# Nanobody recognition of a DUF4440 domain

The target was a DUF4440 domain-containing protein from Bacillaceae.

Target sequence: MDEQLQVKETILQLERSLLEDDTRLSTDAVGNLLTEDFLEHGSSGQSFSKVDIVTNGLDSVDLNIRDFDVRILSEDTVLATFRTCDAASGREQLRSSIWRYQPGGWRMLFHQGTPAE

Starting nanobody, numbered sequentially along the chain: QVQLQESGGGLVQPGGSLRLSCAASGFTFSDSYMYWVRQAPEKGLEWVSTISPSSGTIYYKESVKGRFTVSRDNAKNTLYLQMNSLKPEDAAQYYCATDKDAPLRSISLYRGQGTQVTVSS

Backbone model:
Amino acid sequence: MDEQLQVKETILQLERSLLEDDTRLSTDAVGNLLTEDFLEHGSSGQSFSKVDIVTNGLDSVDLNIRDFDVRILSEDTVLATFRTCDAASGREQLRSSIWRYQPGGWRMLFHQGTPAE
Amino acid sequence: QVQLQESGGGLVQPGGSLRLSCAASGFTFSDSYMYWVRQAPEKGLEWVSTISPSSGTIYYKESVKGRFTVSRDNAKNTLYLQMNSLKPEDAAQYYCATDKDAPLRSISLYRGQGTQVTVSS
Repeated sequence: MDEQLQVKETILQLERSLLEDDTRLSTDAVGNLLTEDFLEHGSSGQSFSKVDIVTNGLDSVDLNIRDFDVRILSEDTVLATFRTCDAASGREQLRSSIWRYQPGGWRMLFHQGTPAE
Repeated sequence: QVQLQESGGGLVQPGGSLRLSCAASGFTFSDSYMYWVRQAPEKGLEWVSTISPSSGTIYYKESVKGRFTVSRDNAKNTLYLQMNSLKPEDAAQYYCATDKDAPLRSISLYRGQGTQVTVSS
């Protein structure tokens, strides 16, 4: 239970960092948070690899996280689920991420966003 | 390639009405979230309305609720904005927009060239 809370706080901090410009606008910082085989399924049906992200970079966002939860799948694998709310439009999306513990820390293996009804 | 063409703007008096249209091509319109956004002179881009692919979910900026109605015709690949009870603060260039998919929660939009709405007495 203390381990669940500790992992939840750690992963939440990493998810929040990926919404902040200090991380998002640094190709090195983003790259260090992704596994080499990272895959994202975008909410409009496109797939993105780590190479796509580090080559093209990321835009600034203004998103809030709500309903954050984690499920420990193994000693080195966590599923994170949460909502994001776009501050400008109020549009919400459901998010899932899989994080893997590797030498040097946690890295995101997978991300998917889904429009919330 | 994504193409969005807005029309229906013009000059109206306060309290008047306009209906904007947006013809869409180059993507699967019926699967796409669509947006209306606007920009007044020397202002940033302001979100106005969102409509889901099925029209099952519709959002409005608070200041336009009850006055504006977004709709879509998926058979005609057309987005609409009915604007009633127009106020001077609604004067802006209005753009039809759709998501440009981007990684890690990025939000990018394709948008058209816009249509001008002017409200004056």

All structures, and all judgments of whether a mutation helped or hurt binding, were computed rather than measured.

## The CDR3 loop and its neighbours

Owing to Leu104Lys, the complex was predicted to weaken relative to the starting design, which served as the reference. Leu104, in the binder's CDR3, had nestled against target Leu34, Phe38, Ile53 and Leu58, while its backbone hydrogen-bonded to target Arg24 and Glu40. The candidate could not be placed reliably on the target and was dropped. A charged side chain probably suited this hydrophobic patch poorly, since burying lysine means stripping away its water.

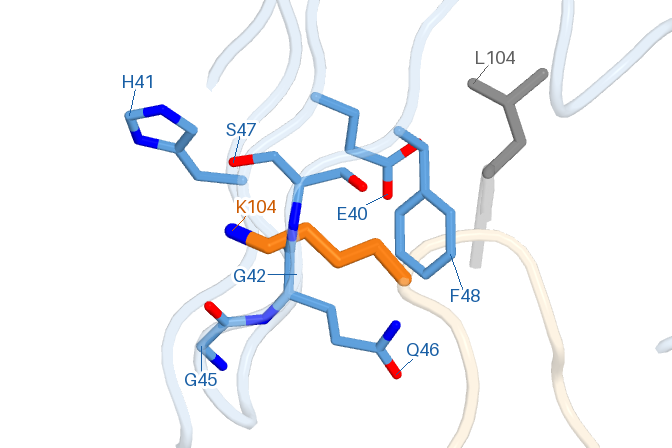
Leu104Lys laid onto the reference pose near target Glu40, Gln46 and Phe48, with the old side chain gray, the new one orange and target residues blue. Throughout, dashed lines are the polar contacts of just the one model drawn; the text follows the consensus of the predictions, so the two can differ.

Adding Thr57Asn/Ser106Asp to the binder was expected to make binding weaker, and neither mutation was kept. Thr57 in CDR2 had only grazed target Glu117, whereas Ser106 in CDR3 had hydrogen-bonded to target Arg24. Aspartate can in principle pair with arginine, but no dependable model of the complex emerged, and the two effects could not be separated.

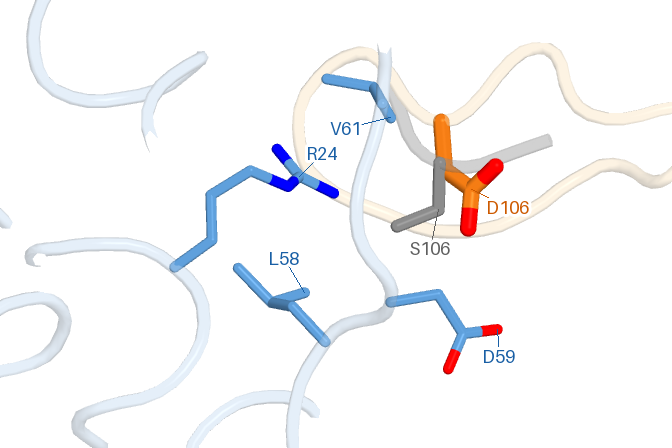
Ser106Asp beside target Arg24, Leu58, Asp59 and Val61.

Tyr33Asp/Leu104Phe seemed, in the prediction, to hurt binding and was set aside. Tyr33 in CDR1 had rested against target Arg91, and binder Leu104 against the hydrophobic patch. The candidate's position was uncertain. Either the loss of an aromatic face beside the arginine or the arrival of a rigid ring in the patch could have been responsible.

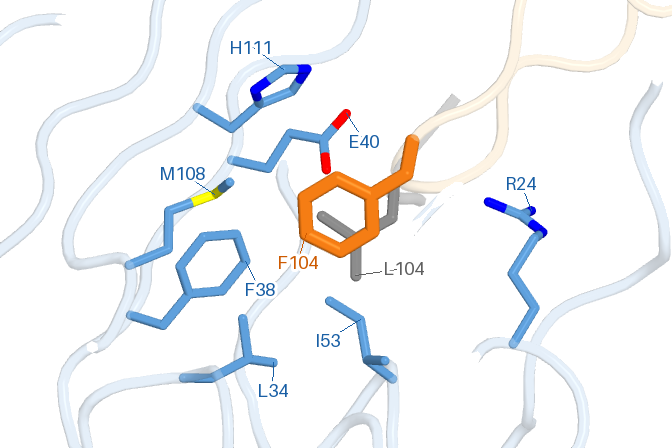
Leu104Phe among target Arg24, Leu34, Phe38, Glu40 and Ile53.

Owing to Ile107Leu, the modelled complex weakened, so the reference stood. Ile107 in CDR3 had lain against target Asp86, and the leucine candidate had no well-defined binding mode. The contacts did not explain why so conservative an exchange mattered.

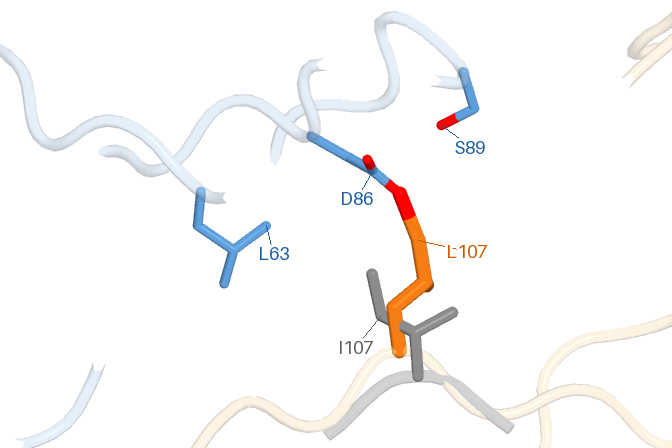
Ile107Leu near target Leu63, Asp86 and Ser89.

## Around target Arg91

Adding Asp99Lys/Leu104Val was predicted to loosen binding, and the pair was discarded. Asp99 in CDR3 had formed a salt bridge with target Arg91. No new contacts could be trusted, but lysine would replace that attraction with repulsion, and valine would reach less far into the hydrophobic patch than leucine. Either might have contributed.

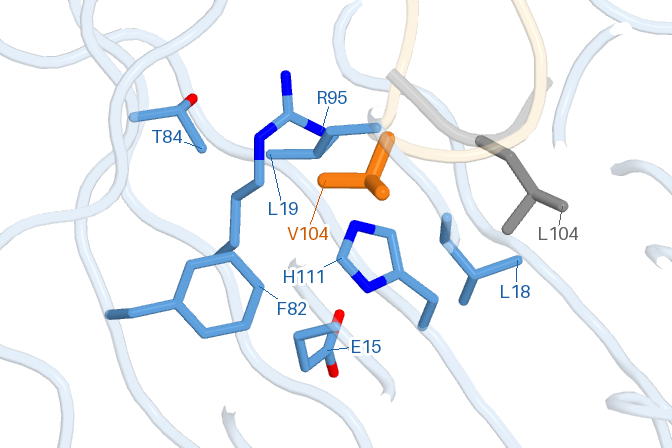
Leu104Val with target Leu18, Leu19, Phe82 and His111.

Asp99Tyr on its own appeared to hurt computed binding and was also dropped. The candidate lacked a convincing placement, and its neutral ring could not reproduce the salt bridge to target Arg91. This suggested that the negative charge at binder position 99 mattered.

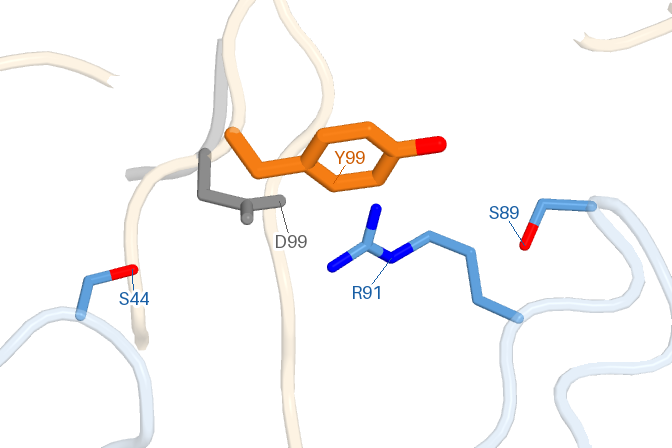
Asp99Tyr near target Ser44, Ser89 and Arg91.

With Tyr33Lys/Thr57Ser, the complex was predicted to weaken, leaving the reference unchanged. Binder Tyr33 had leaned on target Arg91, while binder Thr57 had scarcely reached target Glu117. A lysine facing the arginine was a plausible liability, although the new geometry was unresolved and neither mutation was tested alone.

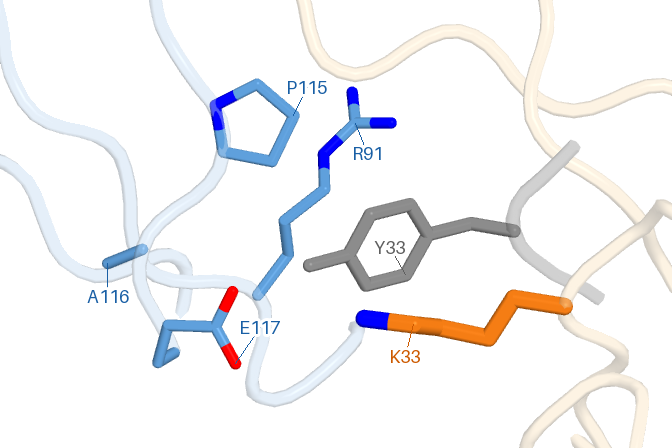
Tyr33Lys beside target Arg91, Pro115, Ala116 and Glu117.

## CDR2 and the flanks of CDR3

Adding Gly56Arg/Ile107Leu was expected to make binding tighter, and this candidate became the reference. Gly56 in CDR2 had made no lasting contact, whereas Arg56 brushed target Glu117. Binder Leu107 lay against target Asp86, as isoleucine had. Binder Pro53 gained packing against target Glu117 and binder Ser54 a hydrogen bond to it, while binder Leu104 and Arg105 lost touch with target Phe38 and Phe82, respectively.

Because Ile107Leu alone had been unfavorable, the gain pointed to Gly56Arg, at least in this pairing. Its positive charge may have drawn CDR2 toward the glutamate.

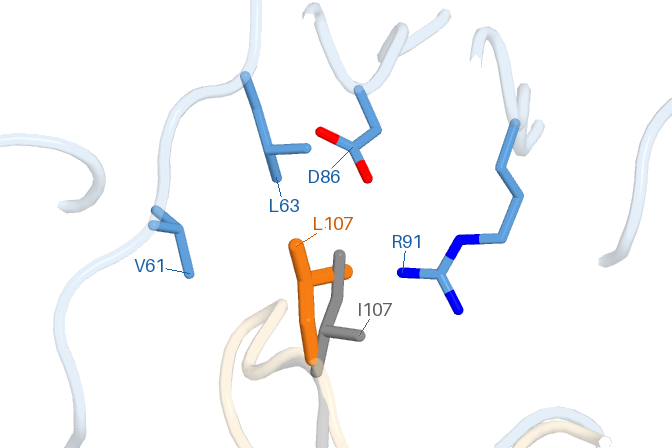
Ile107Leu among target Val61, Leu63, Asp86 and Arg91.

Pro103Leu seemed to hurt predicted binding severely and was not retained. Pro103 in CDR3 had fitted against target Phe48, Ile53 and Leu58, but the candidate could not be positioned with any certainty. Since leucine is also hydrophobic, the loss probably reflected proline's compact shape or its restraint of the loop backbone.

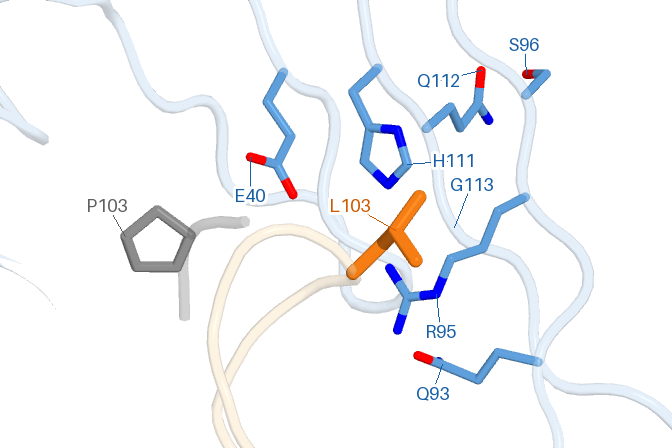
Pro103Leu laid onto the reference pose, with target Glu40, Gln93, Arg95 and His111.

Owing to Thr57Lys/Ser106Asp, the modelled complex weakened greatly, and the pair was rejected. The binder's faint contact from Thr57 to target Glu117 and its hydrogen bond from Ser106 to target Arg24 gave way to an ill-defined arrangement. Both candidates carrying Ser106Asp had now lost ground, perhaps through repulsion from nearby target Asp59, but each had also altered binder position 57.

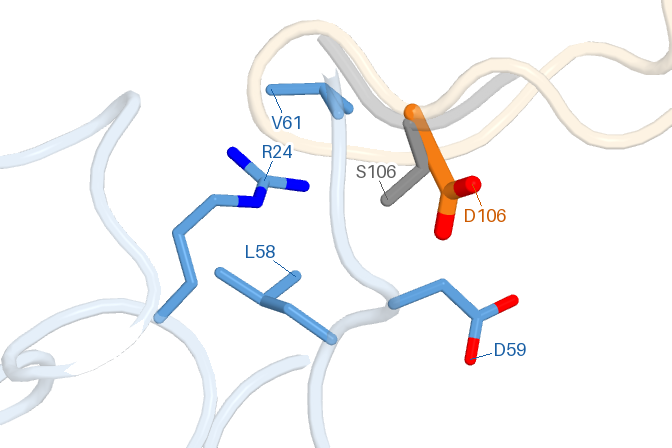
Ser106Asp with target Arg24, Leu58, Asp59 and Val61.

Adding Ser108Glu was predicted to tighten binding, and the mutation joined the reference. Neither serine nor glutamate at this CDR3 position held a persistent contact with the target. Elsewhere, binder Tyr33 gained packing against target Arg91, and binder Asp101 lost a hydrogen bond to target Ser43. These shifts offered no clear explanation, and the effect may have been indirect.

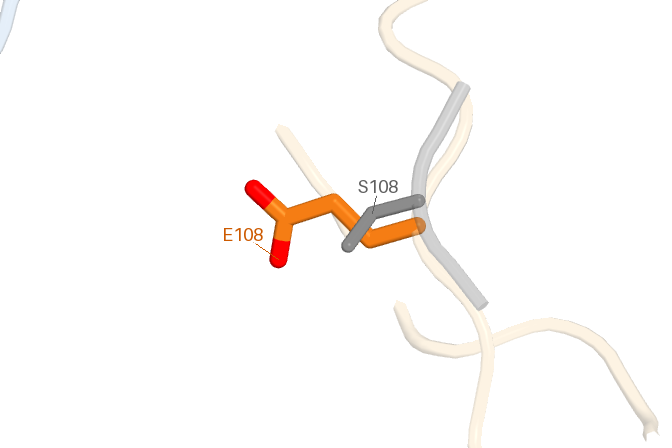
Ser108Glu, with no target residue close enough to be drawn.

## CDR1 and CDR3 against the target's strands

Tyr33Asn appeared to do heavy damage to computed binding and was dropped. In the reference, Tyr33 lay against target Arg91 and Pro115 and hydrogen-bonded to the backbone of target Glu92 and Ala116. Asn33 merely skimmed the arginine and proline, and binder Asp101 shifted its contacts from target Gly45 and Gln46 toward Ser43 and Ser44. Asparagine was apparently too small to provide tyrosine's broad surface or the reach of its hydroxyl.

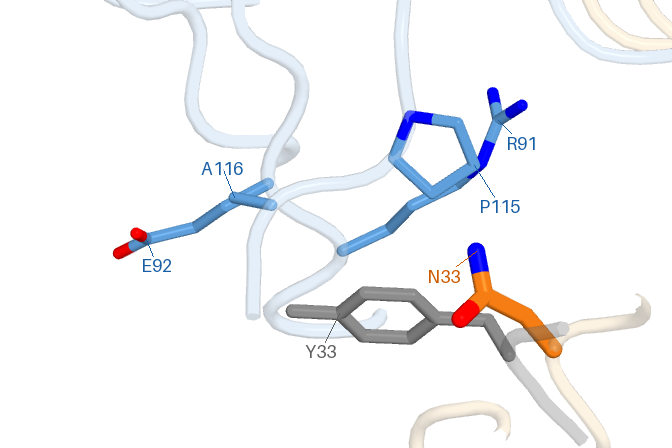
Tyr33Asn beside target Arg91, Glu92, Pro115 and Ala116.

Owing to Arg105Gly/Leu107His, the complex was predicted to strengthen greatly, and both CDR3 mutations were carried forward. Binder Arg105 had looked well connected, with a salt bridge to target Glu15, a hydrogen bond to target His111 and packing against target Leu19, Leu63 and Arg95. Yet it had also held its positive charge close to that of Arg95. Gly105 made only glancing contacts. Binder His107 kept the contact that leucine by then made with target Arg91 and added a hydrogen bond to target Asp86, while binder Leu104 gained packing against target His111.

Relief of repulsion or crowding, a polar partner for the aspartate, or both could have explained the gain. No candidate separated the two mutations.

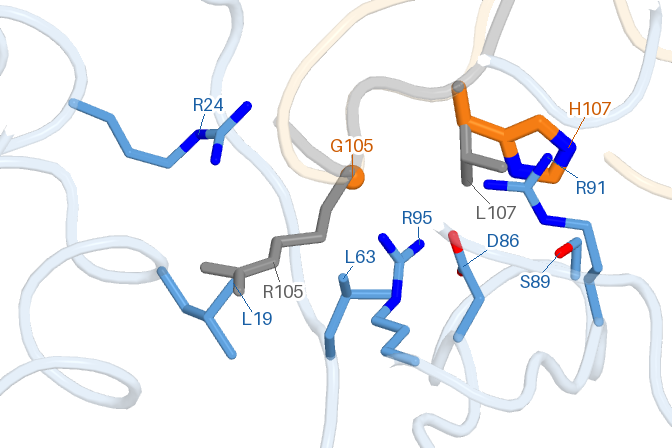
Arg105Gly/Leu107His among target Leu19, Leu63, Asp86, Arg91 and Arg95.

Adding Asp99Gly was expected to make binding far weaker, so the aspartate stayed. It had both touched target Arg91 and formed a salt bridge with it, whereas glycine made no stable contact. Binder Tyr33 also lost its hydrogen bonds to the target backbone, and binder Ser52 its bond to target Glu117. New contacts from binder Tyr33, Tyr35 and Trp47 to target Glu117, Ser89 and Gly90, respectively, did not compensate. As with lysine and tyrosine here, the missing carboxylate was the simplest explanation.

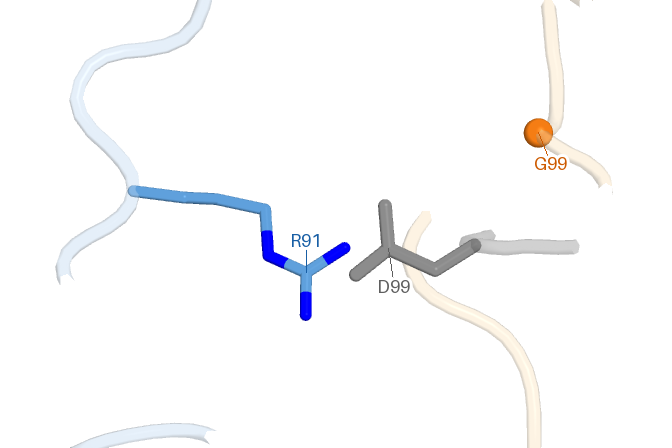
Asp99Gly opposite target Arg91.

Tyr33Met seemed, in the model, to hurt binding badly and was not kept. Methionine preserved the contact with target Pro115 but lost the packing against target Arg91 and the hydrogen bonds to the target backbone. Binder Pro53 and Ser54 also lost contacts with target Glu117, and binder Asp99 its packing against the arginine. Together with the asparagine result, this suggested that the site needed tyrosine's combination of ring and hydroxyl.

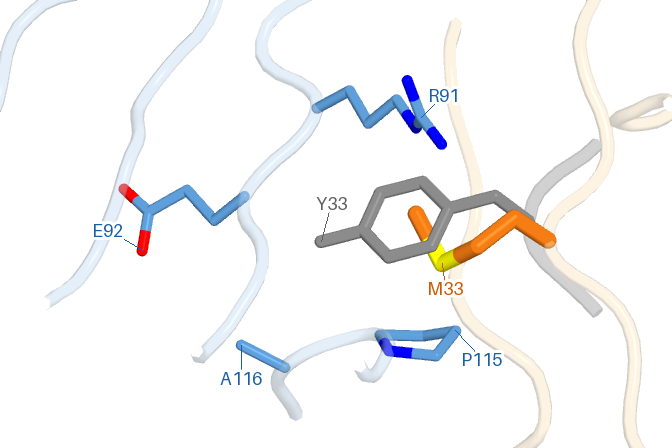
Tyr33Met beside target Arg91, Glu92, Pro115 and Ala116.

With Pro53Ala/Leu104Trp, the predicted complex weakened, and the reference was retained. In CDR2, Ala53 exchanged proline's packing against target Glu117 for a hydrogen bond from its own backbone. Binder Trp104 kept the backbone bonds to target Arg24 and Glu40, but left target Ile53 and Leu58 to lie against Leu19, Phe82, Met108 and His111, hydrogen-bonding to the histidine. The large ring may have been unable to occupy leucine's niche, although the lost proline could also have contributed.

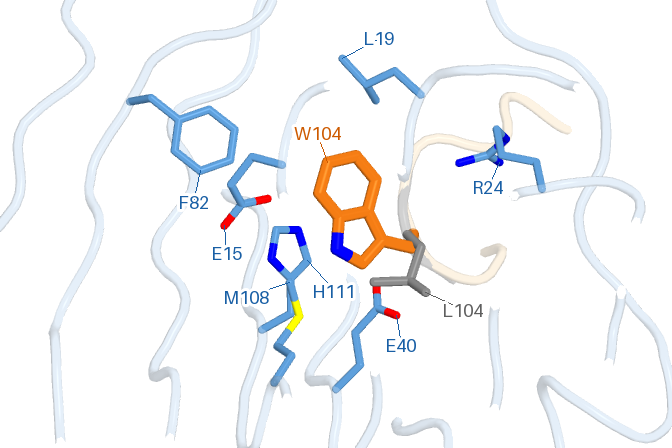
Leu104Trp among target Leu19, Arg24, Glu40, Phe82, Met108 and His111.

## The interface as a whole

The best design of the series carried Gly56Arg/Arg105Gly/Ile107His/Ser108Glu and was predicted to bind far better than the starting nanobody, with a confidently modelled interface.

Final sequence: QVQLQESGGGLVQPGGSLRLSCAASGFTFSDSYMYWVRQAPEKGLEWVSTISPSSRTIYYKESVKGRFTVSRDNAKNTLYLQMNSLKPEDAAQYYCATDKDAPLGSHELYRGQGTQVTVSS

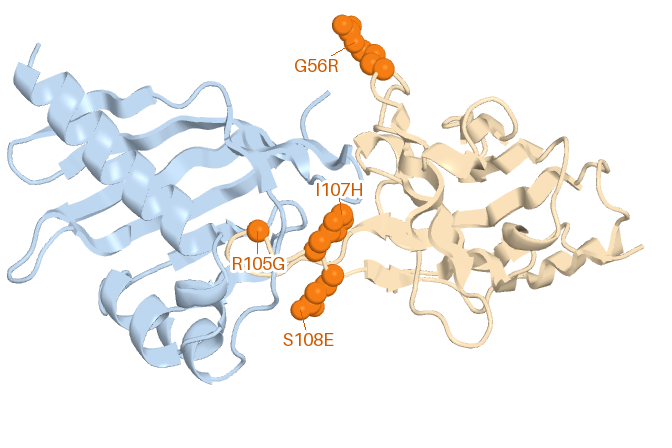
The whole final complex, with the target pale blue, the binder pale orange and the side chains that differ from the start as orange spheres.

The predictions favored a binder that surrounded target Arg91, with tyrosine at binder position 33 for packing and hydrogen bonds to the target backbone, and aspartate at 99 for the salt bridge. They also favored compact hydrophobic side chains, binder Pro103 and Leu104, against target Ile53 and Leu58. Binder Ser106 hydrogen-bonded to target Arg24, and binder Asp101, which was never varied, held the target backbone from Ser43 to Gln46.

Around this core, the models preferred an arginine at binder position 56, near target Glu117, and glycine at binder position 105 together with a histidine at 107 that could bond to target Asp86. Glutamate at binder position 108 was favored for no evident reason, even though it ended up near the like charge of target Asp59.

The predictions argued against replacing binder Tyr33, Asp99 or Pro103, and against lysine at 104. Less firmly, because those mutations came in pairs, they argued against resizing binder Leu104, introducing aspartate at 106, or keeping a bulky positive side chain beside target Arg95.